User: The target is a tail terminator protein: MTDNGFPDALEKVIGALNTALPLAYVGDELPPQTALENRLPIVLVQDVPGGSRAVPWQAGGGPLIDVFAADFYILGRNREQSREYAARTRGILFSLVYRDDIEIKKVIEVSAFSRATDFNPRVKREHGEYHFHIGRDTA

The starting antibody Fv is: VH: EVQLVESGAEVKKPGSSVKVSCKASGGTLSNYHISWVRQAPGQGLEWMGRIVPDTGIARYAQKFQGRVTITADESTSTAYMELSSLRSEDTAVYYCARSLTPETPEALAYWGQGTTVTVSS VL: QSALTQPASVSGSLGQSVTISCTGTSSDGVRYNTMSWYQQHPGKAPNLMIYDTNRASGVSNRFSGSKSGNTASLTISGLQAEDEADYYCSSLTQKNSVVFGGGTKLTVL

Predicted structure:
């Protein structure tokens, strides 16, 4: 839903992660708790509420989004898996600036992946927050 | 060394709004986290929210969601916190604080002197 | 419903050591390497003392931080009169918000 004023950058980030992490469940919602452990490893990508910035001018009528923020949660079967997928996710996020098909010009690591606790002791979690400058021609 | 200077004390009526400024000198705000923390008389510290000035993206404590707006103006190295629909229990000292590093939002290394906001009828 | 629990007060005599604990909850209160400690004297802004287990710049080596599981500890050795203050821990939550503990008043006897 960004054809006229801004790219659908969150969906493109999820798509890039899905492509690069074929053995992970990547999405913006968790599977049901009854299926969650069978879907591990999971990469959950959630936009931050109010976490986009619009510029006043845009082509095509609506505000042009030039920044968005997202939380990234890595859920693994053990600490080793969660750390592996956190590192791989981080690498993919920073590589996005070099892709011609994704309009991200800058990735800011606002909170590096670090260990988080999960209610379920069999799930090991990493959490990071990244902000993205969306890079189309700035007019 | 970074120094944070906040705007002066304010007396407000219930239902009004207050906007506190926090100007930095001797360093950059850019990628750092600028947090707002308040302390009611005789009470502990309460985090309200933070902003990353480079991106303009803020996050808020759930308690204040909908009443607080945090902004930044990089050209003046100034962050702002606006709290609306004031109540008497919003009477507190309001601190701004900058993180130690861009990656440590929890480590608030530099603090303003605090702004006293009194809400009374 | 504070995500971080601290004792309300601790006391120690001059020259002794004290330890202040700060315990997080499992899901929303504690991210493992994000605990910090602040000292606050009356009428003053808080002062960062420890982040994770590292001393902030200019902080005396009498202050040390440690952690085990979801509990961080601040230990102050060789207590001095000026150590009498309020002490707060803080952490990131899993929603990347900051939370403070309720604070601990240290009395030096």
């Amino acid at each position: 839903m960004t054809d006229n004023g801004f790219p659908d950058a969150l969906e493109k980030v999820i798509g890039a992660l899905n492509t690069a992490l074929p053995l992970a469940y990547v999405g913006d919602e968790l599977p049901p708790q009854t299926a969650l452990e069978n879907r591990l490893p999971i990469v959950l990508v959630q936009d931050v509420p109010g976490g986009s910035r619009a510029v006043p001018w845009q082509a095509g009528g609506g505000p042009l989004i030039d920044v968005f923020a997202a939380d990234f949660y890595i859920l693994g079967r053990n600490r080793e898996q969660s750390r592996e997928y956190a590192a791989r996710t981080r690498g993919i996020l920073f590589s996005l600036v070099y892709r011609d098909d994704i309009e991200i010009k800058k990735v800011i690591e606002v909170s590096a992946f670090s260990r988080a606790t999960d209610f379920n002791p069999r799930v090991k979690r990493e959490h990071g927050e990244y902000h993205f400058h969306i890079g189309r021609d700035t007019a | 060394e970074v120094q944070l200077v906040e705007s002066g004390a304010e007396v407000k009526k219930p239902g009004s709004s207050v906007k506190v400024s926090c100007k930095a000198s001797g360093g950059t705000l850019s990628n750092y986290h600028i947090s707002w923390v308040r302390q009611a008389p005789g009470q502990g510290l309460e985090w309200m929210g933070r902003i990353v000035p480079d991106t303009g993206i803020a996050r808020y404590a759930q308690k204040f969601q909908g009443r607080v707006t945090i902004t930044a103006d990089e050209s003046t190295s100034t962050a702002y916190m606006e709290l609306s629909s004031l109540r008497s229990e919003d009477t507190a000292v309001y601190y701004c604080a900058r993180s130690l590093t861009p990656e440590t939002p929890e480590a608030l290394a530099y603090w303003g002197q605090g702004t006293t906001v009194t809400v009374s009828s | 419903q504070s995500a971080l629990t601290q004792p309300a007060s601790v006391s120690g005599s001059l020259g002794q050591s004290v330890t202040i604990s700060c315990t997080g909850t499992s899901s929303d209160g504690v991210r493992y390497n994000t605990m910090s400690w602040y000292q606050q004297h009356p009428g003053k802004a808080p002062n960062l003392m420890i982040y994770d287990t590292n001393r902030a710049s200019g902080v005396s080596n009498r202050f040390s931080g440690s952690k085990s599981g979801n509990t961080a500890s601040l230990t102050i050795s060789g207590l001095q009169a000026e150590d009498e203050a309020d002490y707060y821990c803080s952490s990131l939550t899993q929603k990347n918000s900051v939370v403070f503990g309720g604070g601990t008043k240290l009395t030096v006897l």

Where does it sit?

Reply: On a surface made mostly of β-strands, including target Val67, Asp71, Lys106, Val110, Glu129 and His131. All structures and binding verdicts here are computed, not measured. Numbering is sequential along each chain.

User: What happens to binding if we go with heavy-chain p.Glu103Gly?

Reply: It is predicted to improve. In CDR-H3, Glu103 lies near target Glu109, another negative charge. Glycine removes that likely repulsion and forms a backbone hydrogen bond with target Ala112, while heavy-chain Pro105 settles against target Ser111. This design becomes the incumbent, the best so far, on which further mutations build.

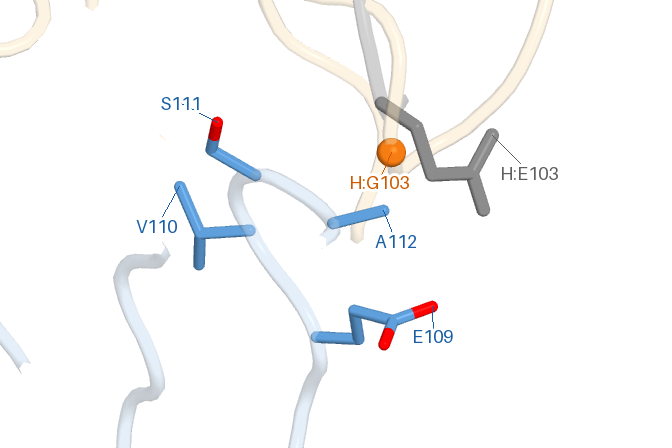
Heavy-chain p.Glu103Gly beside target Glu109 to Ala112, with the old residue gray, the new one orange and the target blue. Only one of the repeated predictions is pictured each time, with dashes for its possible hydrogen bonds; the text follows the consensus of the predictions, so the two can differ.

User: Would heavy-chain p.Asp54Glu / light-chain p.Thr34Pro make the binder better?

Reply: Probably, yes, and both join the incumbent. Either acid at CDR-H2 position 54 forms a salt bridge with target Lys106, rests against Ile108 and hydrogen-bonds to His133. The CDR-L1 proline gives up a faint contact with target Ser114. These contacts don't explain the gain.

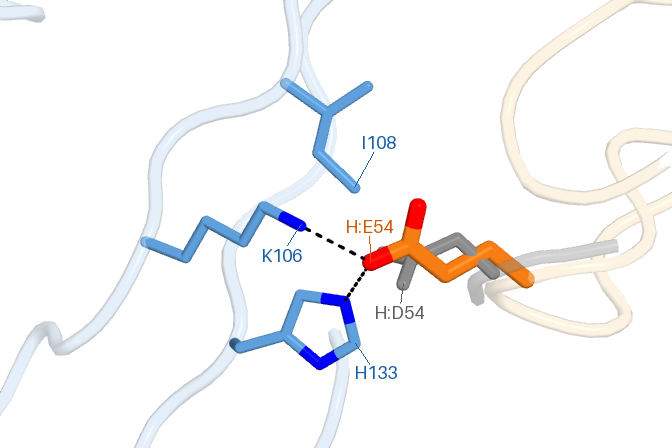
Heavy-chain p.Asp54Glu with target Lys106, Ile108 and His133.

User: What verdict would you give heavy-chain p.Thr55Ile/p.Arg59Lys/p.Gly103Glu with light-chain p.Arg31Lys?

Reply: Very unfavourable; predicted binding falls steeply. The complex can't be modelled reliably, so its contacts are unknown. The heavy chain loses the hydroxyl beside target His131, replaces the arginine paired with target Asp71 and Glu129, and regains the acid that sat near target Glu109. Any of the mutations could contribute.

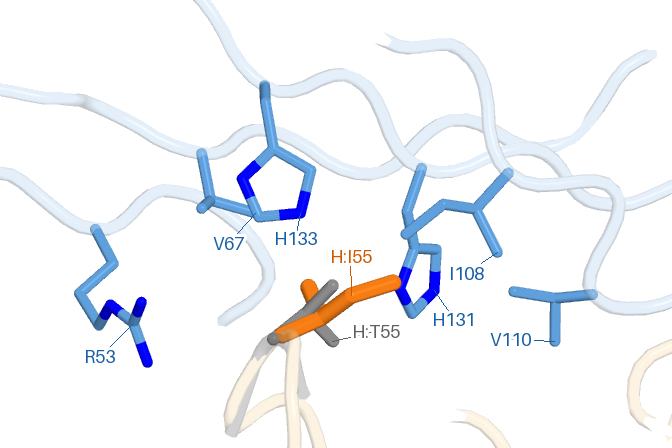
Heavy-chain p.Thr55Ile, superimposed on the incumbent's pose, near target Arg53, Val67 and His131.

User: What happens with heavy-chain p.Glu54Asp?

Reply: Predicted binding gets weaker, so glutamate stays. The shorter acid still reaches target Lys106, Ile108 and His133, leaving no obvious local cause. Among other shifts, light-chain Gln94 loses its hydrogen bond to target Arg125, which may matter.

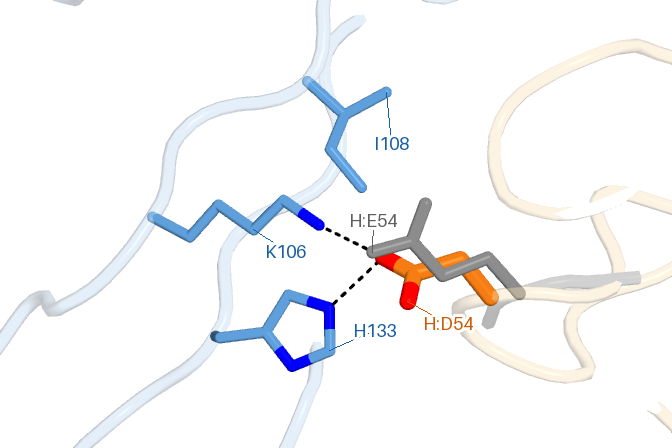
Heavy-chain p.Glu54Asp with target Lys106, Ile108 and His133.

User: Would light-chain p.Tyr32Glu make the binder better?

Reply: Probably not; it looks unchanged, and the incumbent stands. Neither the ring nor the acid at this CDR-L1 position holds a consistent contact with the target in this background.

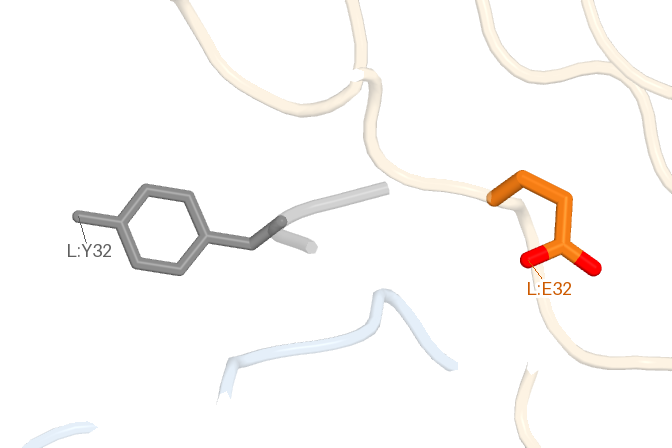
Light-chain p.Tyr32Glu, with the old binder superimposed on the new pose and no target residue near enough to draw.

User: What verdict would you give heavy-chain p.His33Ala?

Reply: Unfavourable; computed binding goes down, so histidine stays. From CDR-H1, it lies against target Val110 and hydrogen-bonds to its backbone, and alanine does neither. The bond from light-chain Gln94 to target Arg125 also disappears, so the cause needn't be local.

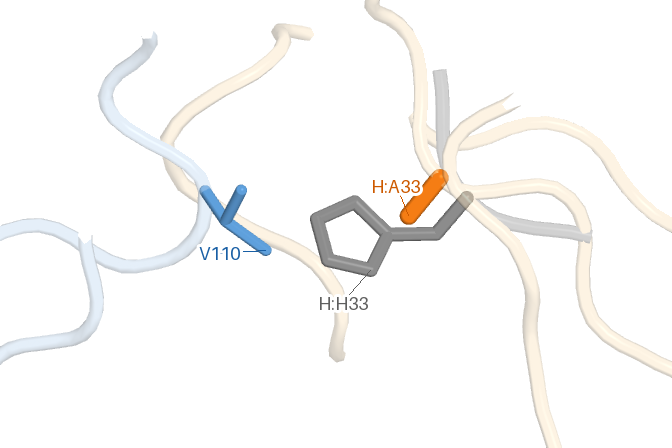
Heavy-chain p.His33Ala beside target Val110.

User: What happens if we go with heavy-chain p.Glu54Asp/p.Thr104Lys and light-chain p.Tyr32Glu/p.Gln94Leu?

Reply: Modelled binding improves, and all four enter the incumbent. Light-chain Glu32 now makes a salt bridge and a backbone hydrogen bond with target Arg115. In CDR-L3, Leu94 gives up hydrogen bonds to target Tyr73, Thr117 and Arg125, but keeps its backbone bond to target His127 and lays its nonpolar side chain against that residue. Heavy-chain Asp54 keeps the same partners, and heavy-chain Lys104, like threonine, only grazes target Val110. No single mutation can take the credit.

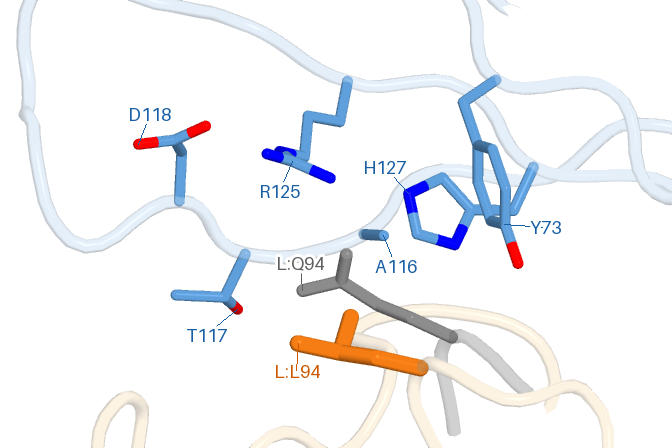
Light-chain p.Gln94Leu among target Tyr73, Ala116, Thr117, Arg125 and His127.

User: Would light-chain p.Pro34Thr improve the binder?

Reply: Probably not; it looks about the same, so proline stays. Both residues only brush target Ser114, which suggests that neither contributes much directly.

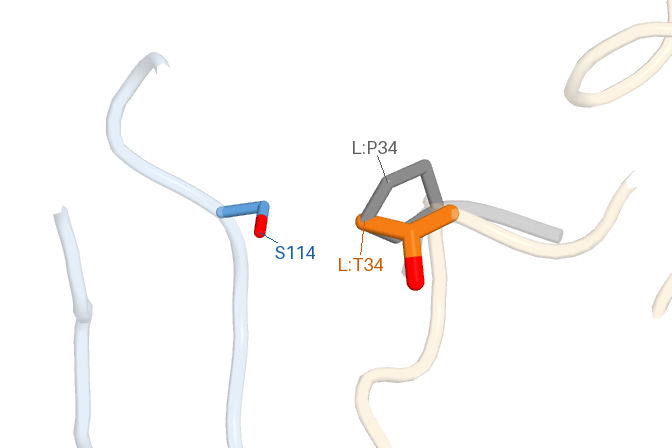
Light-chain p.Pro34Thr beside target Ser114.

User: What verdict would you give heavy-chain p.His33Ala on this incumbent?

Reply: Favourable; predicted binding goes up, and alanine is carried forward. The hydrogen bond and packing with target Val110 vanish as before, with nothing replacing them, so the contacts don't explain it. The same mutation scores in opposite directions in two backgrounds, so its effect seems to depend on the rest of the binder.

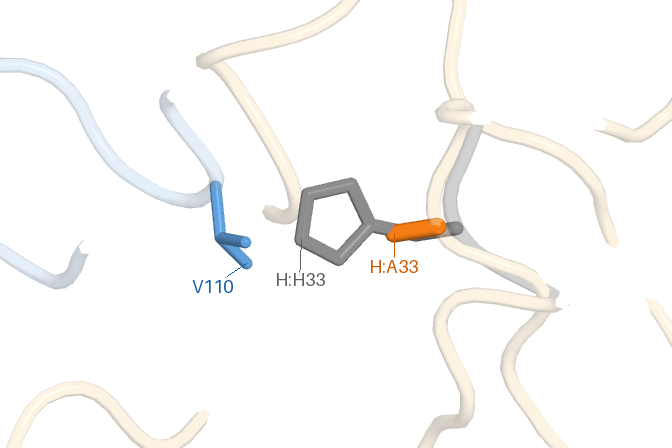
Heavy-chain p.His33Ala beside target Val110.

User: What happens with light-chain p.Pro34Thr now?

Reply: Nothing really; computed binding is roughly unchanged. Either residue still only skims target Ser114, and the incumbent keeps proline.

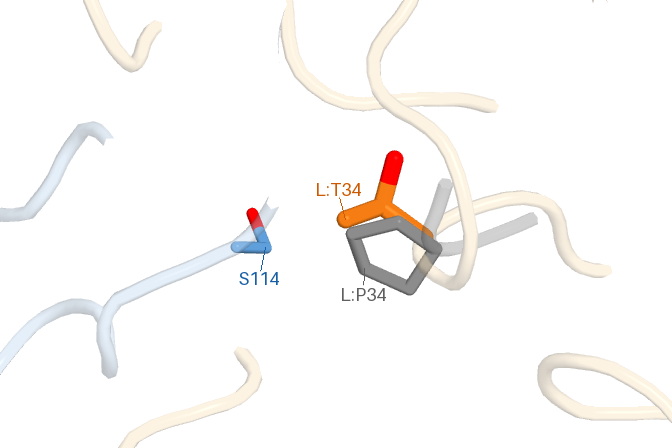
Light-chain p.Pro34Thr next to target Ser114.

User: Would heavy-chain p.Asp54Pro make the binder better?

Reply: Probably not; it looks worse and is set aside. Proline rests against target Ile108 but has no carboxylate to pair with target Lys106 or hydrogen-bond to His133. Nonpolar contact apparently doesn't make up for those losses.

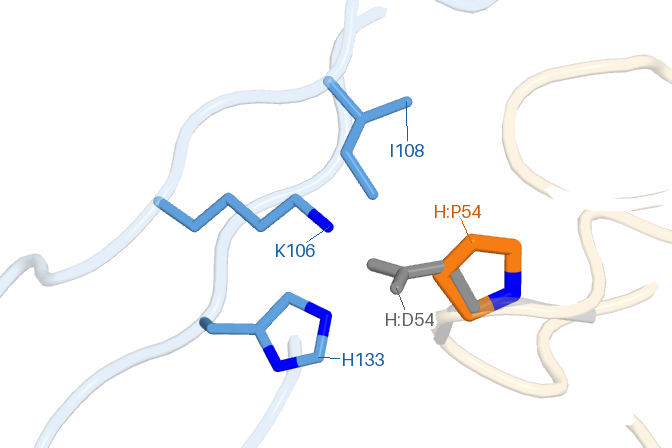
Heavy-chain p.Asp54Pro with target Lys106, Ile108 and His133.

User: What is your verdict on heavy-chain p.Arg59Tyr/p.Pro105Trp with light-chain p.Asn33Glu/p.Pro34His?

Reply: Very unfavourable; predicted binding drops far below the incumbent's. Heavy-chain Tyr59 still meets target Val48 but, being uncharged, loses the salt bridges to target Asp71 and Glu129. Light-chain Leu94 also lets go of target His127. Heavy-chain Trp105 adds contact with target Val110, and light-chain Glu33 and His34 engage target Arg115 and Ser114 more closely. The lost charge pairs are a plausible cause, though this design doesn't isolate them.

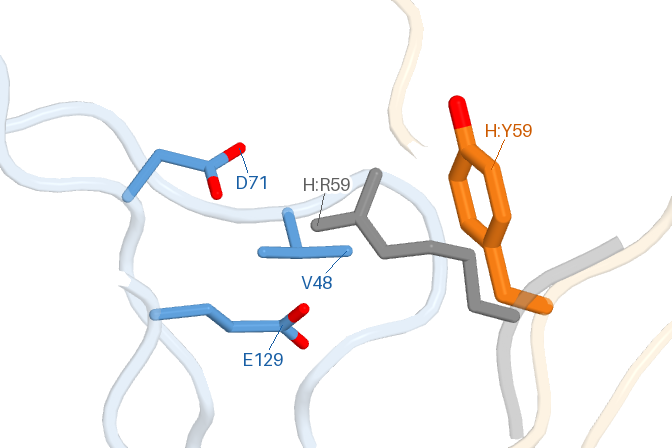
Heavy-chain p.Arg59Tyr with target Val48, Asp71 and Glu129.

User: What happens if we go with light-chain p.Glu32Thr?

Reply: Very little; modelled binding is flat, and glutamate stays. In this incumbent it pairs with target Arg79, whereas threonine finds no lasting partner. That salt bridge seems to be worth little, as is common for charge pairs that compete with water.

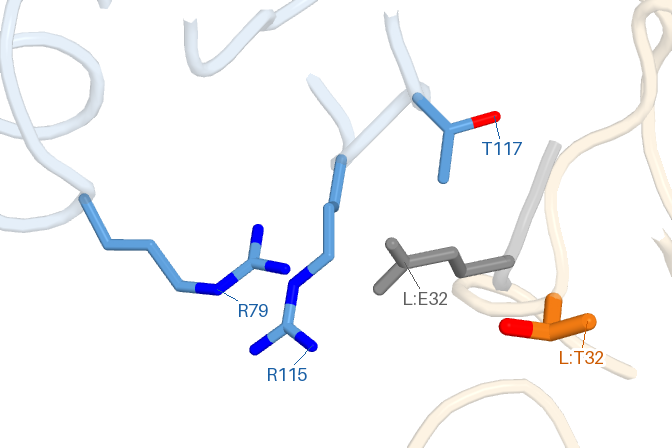
Light-chain p.Glu32Thr near target Arg79, Arg115 and Thr117.

User: Would heavy-chain p.Thr55Tyr make the binder better?

Reply: Probably not; it looks worse than the incumbent. Threonine nestles against target Val67, His131 and His133, hydrogen-bonding to His131 and, through its own backbone, to target Arg53. Tyrosine loses both bonds and reaches toward target Val55 and Trp57, bonding to the latter's backbone. Its ring is probably too large for threonine's niche.

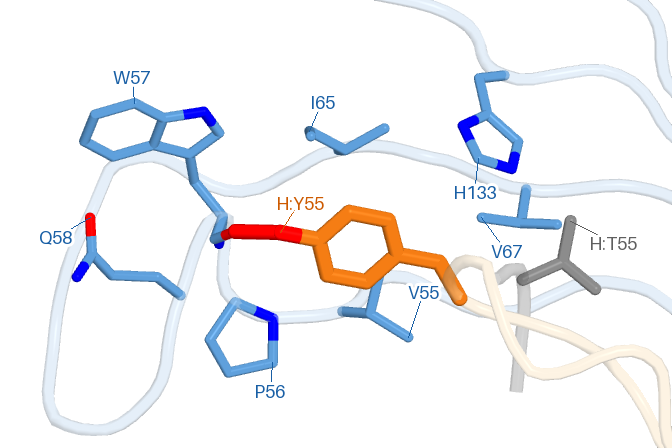
Heavy-chain p.Thr55Tyr among target Val55, Trp57, Val67 and His133.

User: What verdict would you give heavy-chain p.Thr55Val?

Reply: Very unfavourable; computed binding falls sharply, so threonine stays. Valine has nearly the same shape, with a methyl replacing the hydroxyl. It still touches target Val67 and His131, but the hydrogen bonds to target Arg53 and His131 go, as does the one from heavy-chain Asp54 to target His133. Fitting the space appears insufficient without the hydroxyl.

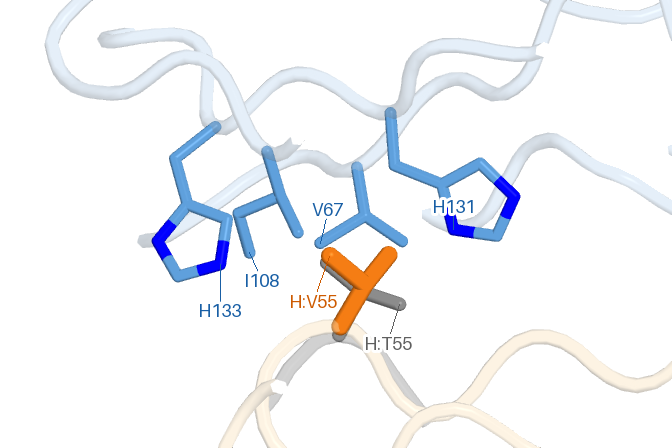
Heavy-chain p.Thr55Val among target Val67, Ile108, His131 and His133.

User: What happens with heavy-chain p.Asp54Ile / light-chain p.Pro34Thr?

Reply: Binding is expected to weaken, and neither is kept. Isoleucine leans on target Lys106 and uses its backbone to bond with target His133, but the salt bridge is gone. The light-chain mutation is neutral alone and still only grazes target Ser114, so losing the acid is the likelier cause.

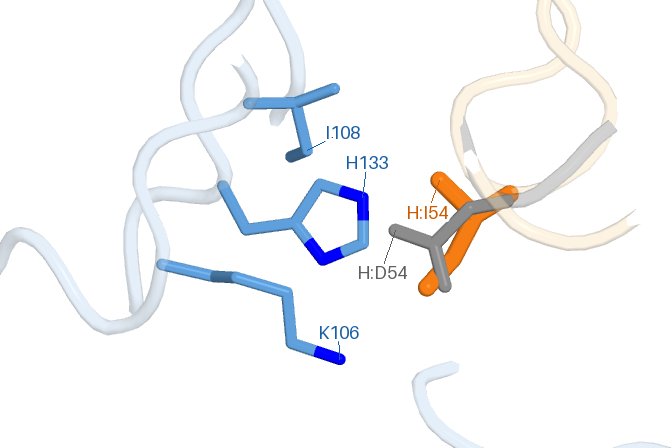
Heavy-chain p.Asp54Ile with target Lys106, Ile108 and His133.

User: Would heavy-chain p.Asp54Ile/p.Pro105Ala with light-chain p.Gly29Leu/p.Val98Leu make the binder better?

Reply: Probably not; it looks worse, and the incumbent holds. Heavy-chain Ile54 touches target Ile108 in place of Lys106 and His133. Heavy-chain Ala105 and light-chain Leu29 gain backbone hydrogen bonds to target Val110 and Thr117 respectively, while light-chain position 98 remains without a steady partner. The missing acid again fits the result, although the other mutations may contribute.

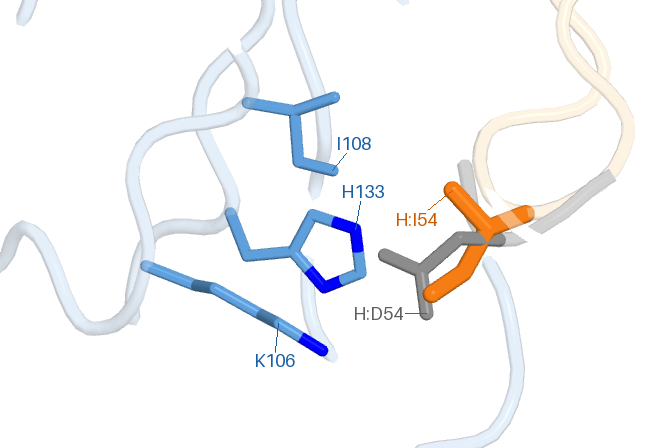
Heavy-chain p.Asp54Ile near target Lys106, Ile108 and His133.

User: Which design ranks best overall?

Reply: The one carrying heavy-chain p.His33Ala/p.Glu103Gly/p.Thr104Lys and light-chain p.Tyr32Glu/p.Thr34Pro/p.Gln94Leu. It is predicted to bind far better than the start, with a confidently modelled interface.

Its sequence is: VH: EVQLVESGAEVKKPGSSVKVSCKASGGTLSNYAISWVRQAPGQGLEWMGRIVPDTGIARYAQKFQGRVTITADESTSTAYMELSSLRSEDTAVYYCARSLTPGKPEALAYWGQGTTVTVSS VL: QSALTQPASVSGSLGQSVTISCTGTSSDGVRENPMSWYQQHPGKAPNLMIYDTNRASGVSNRFSGSKSGNTASLTISGLQAEDEADYYCSSLTLKNSVVFGGGTKLTVL

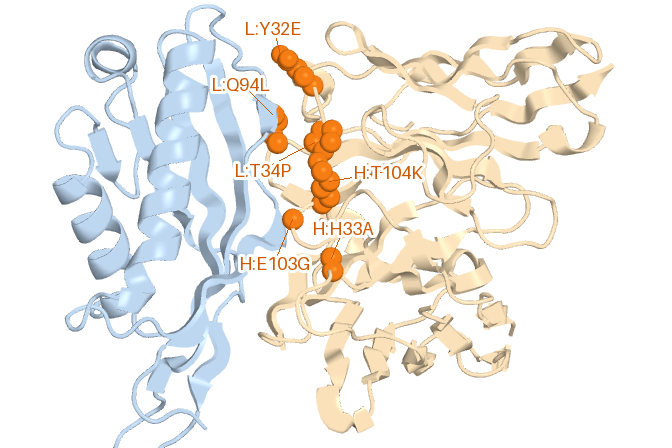
The whole final complex, with the target pale blue, the binder pale orange and side chains that differ from the start as orange spheres.

User: What does this target want from a binder?

Reply: The predictions favour a polar anchor in CDR-H2. Heavy-chain position 54 does best with an acid facing target Lys106 and His133; glutamate wins the direct comparison, though the best design has aspartate. Heavy-chain position 55 favours threonine, small and able to hydrogen-bond to target His131. Heavy-chain Arg50 and Arg59 complement target Glu129, with Arg59 also reaching target Asp71, while heavy-chain Val52 and Ile57 supply nonpolar packing. None of those four is tested alone.

Elsewhere, the models favour glycine at heavy-chain position 103, where the backbone can bond to the target's. Light-chain Arg31, Leu94 and Asn96 cover the area around target His127 and Glu129, though their separate contributions are unresolved. Light-chain positions 32 and 34 tolerate the single swaps tried, and the preference at heavy-chain position 33 depends on the background.

In the heavy chain, the predictions argue against an acid at 103, nonpolar residues at 54, a bulky or hydroxyl-free residue at 55 and, less certainly, losing the positive charge at 59.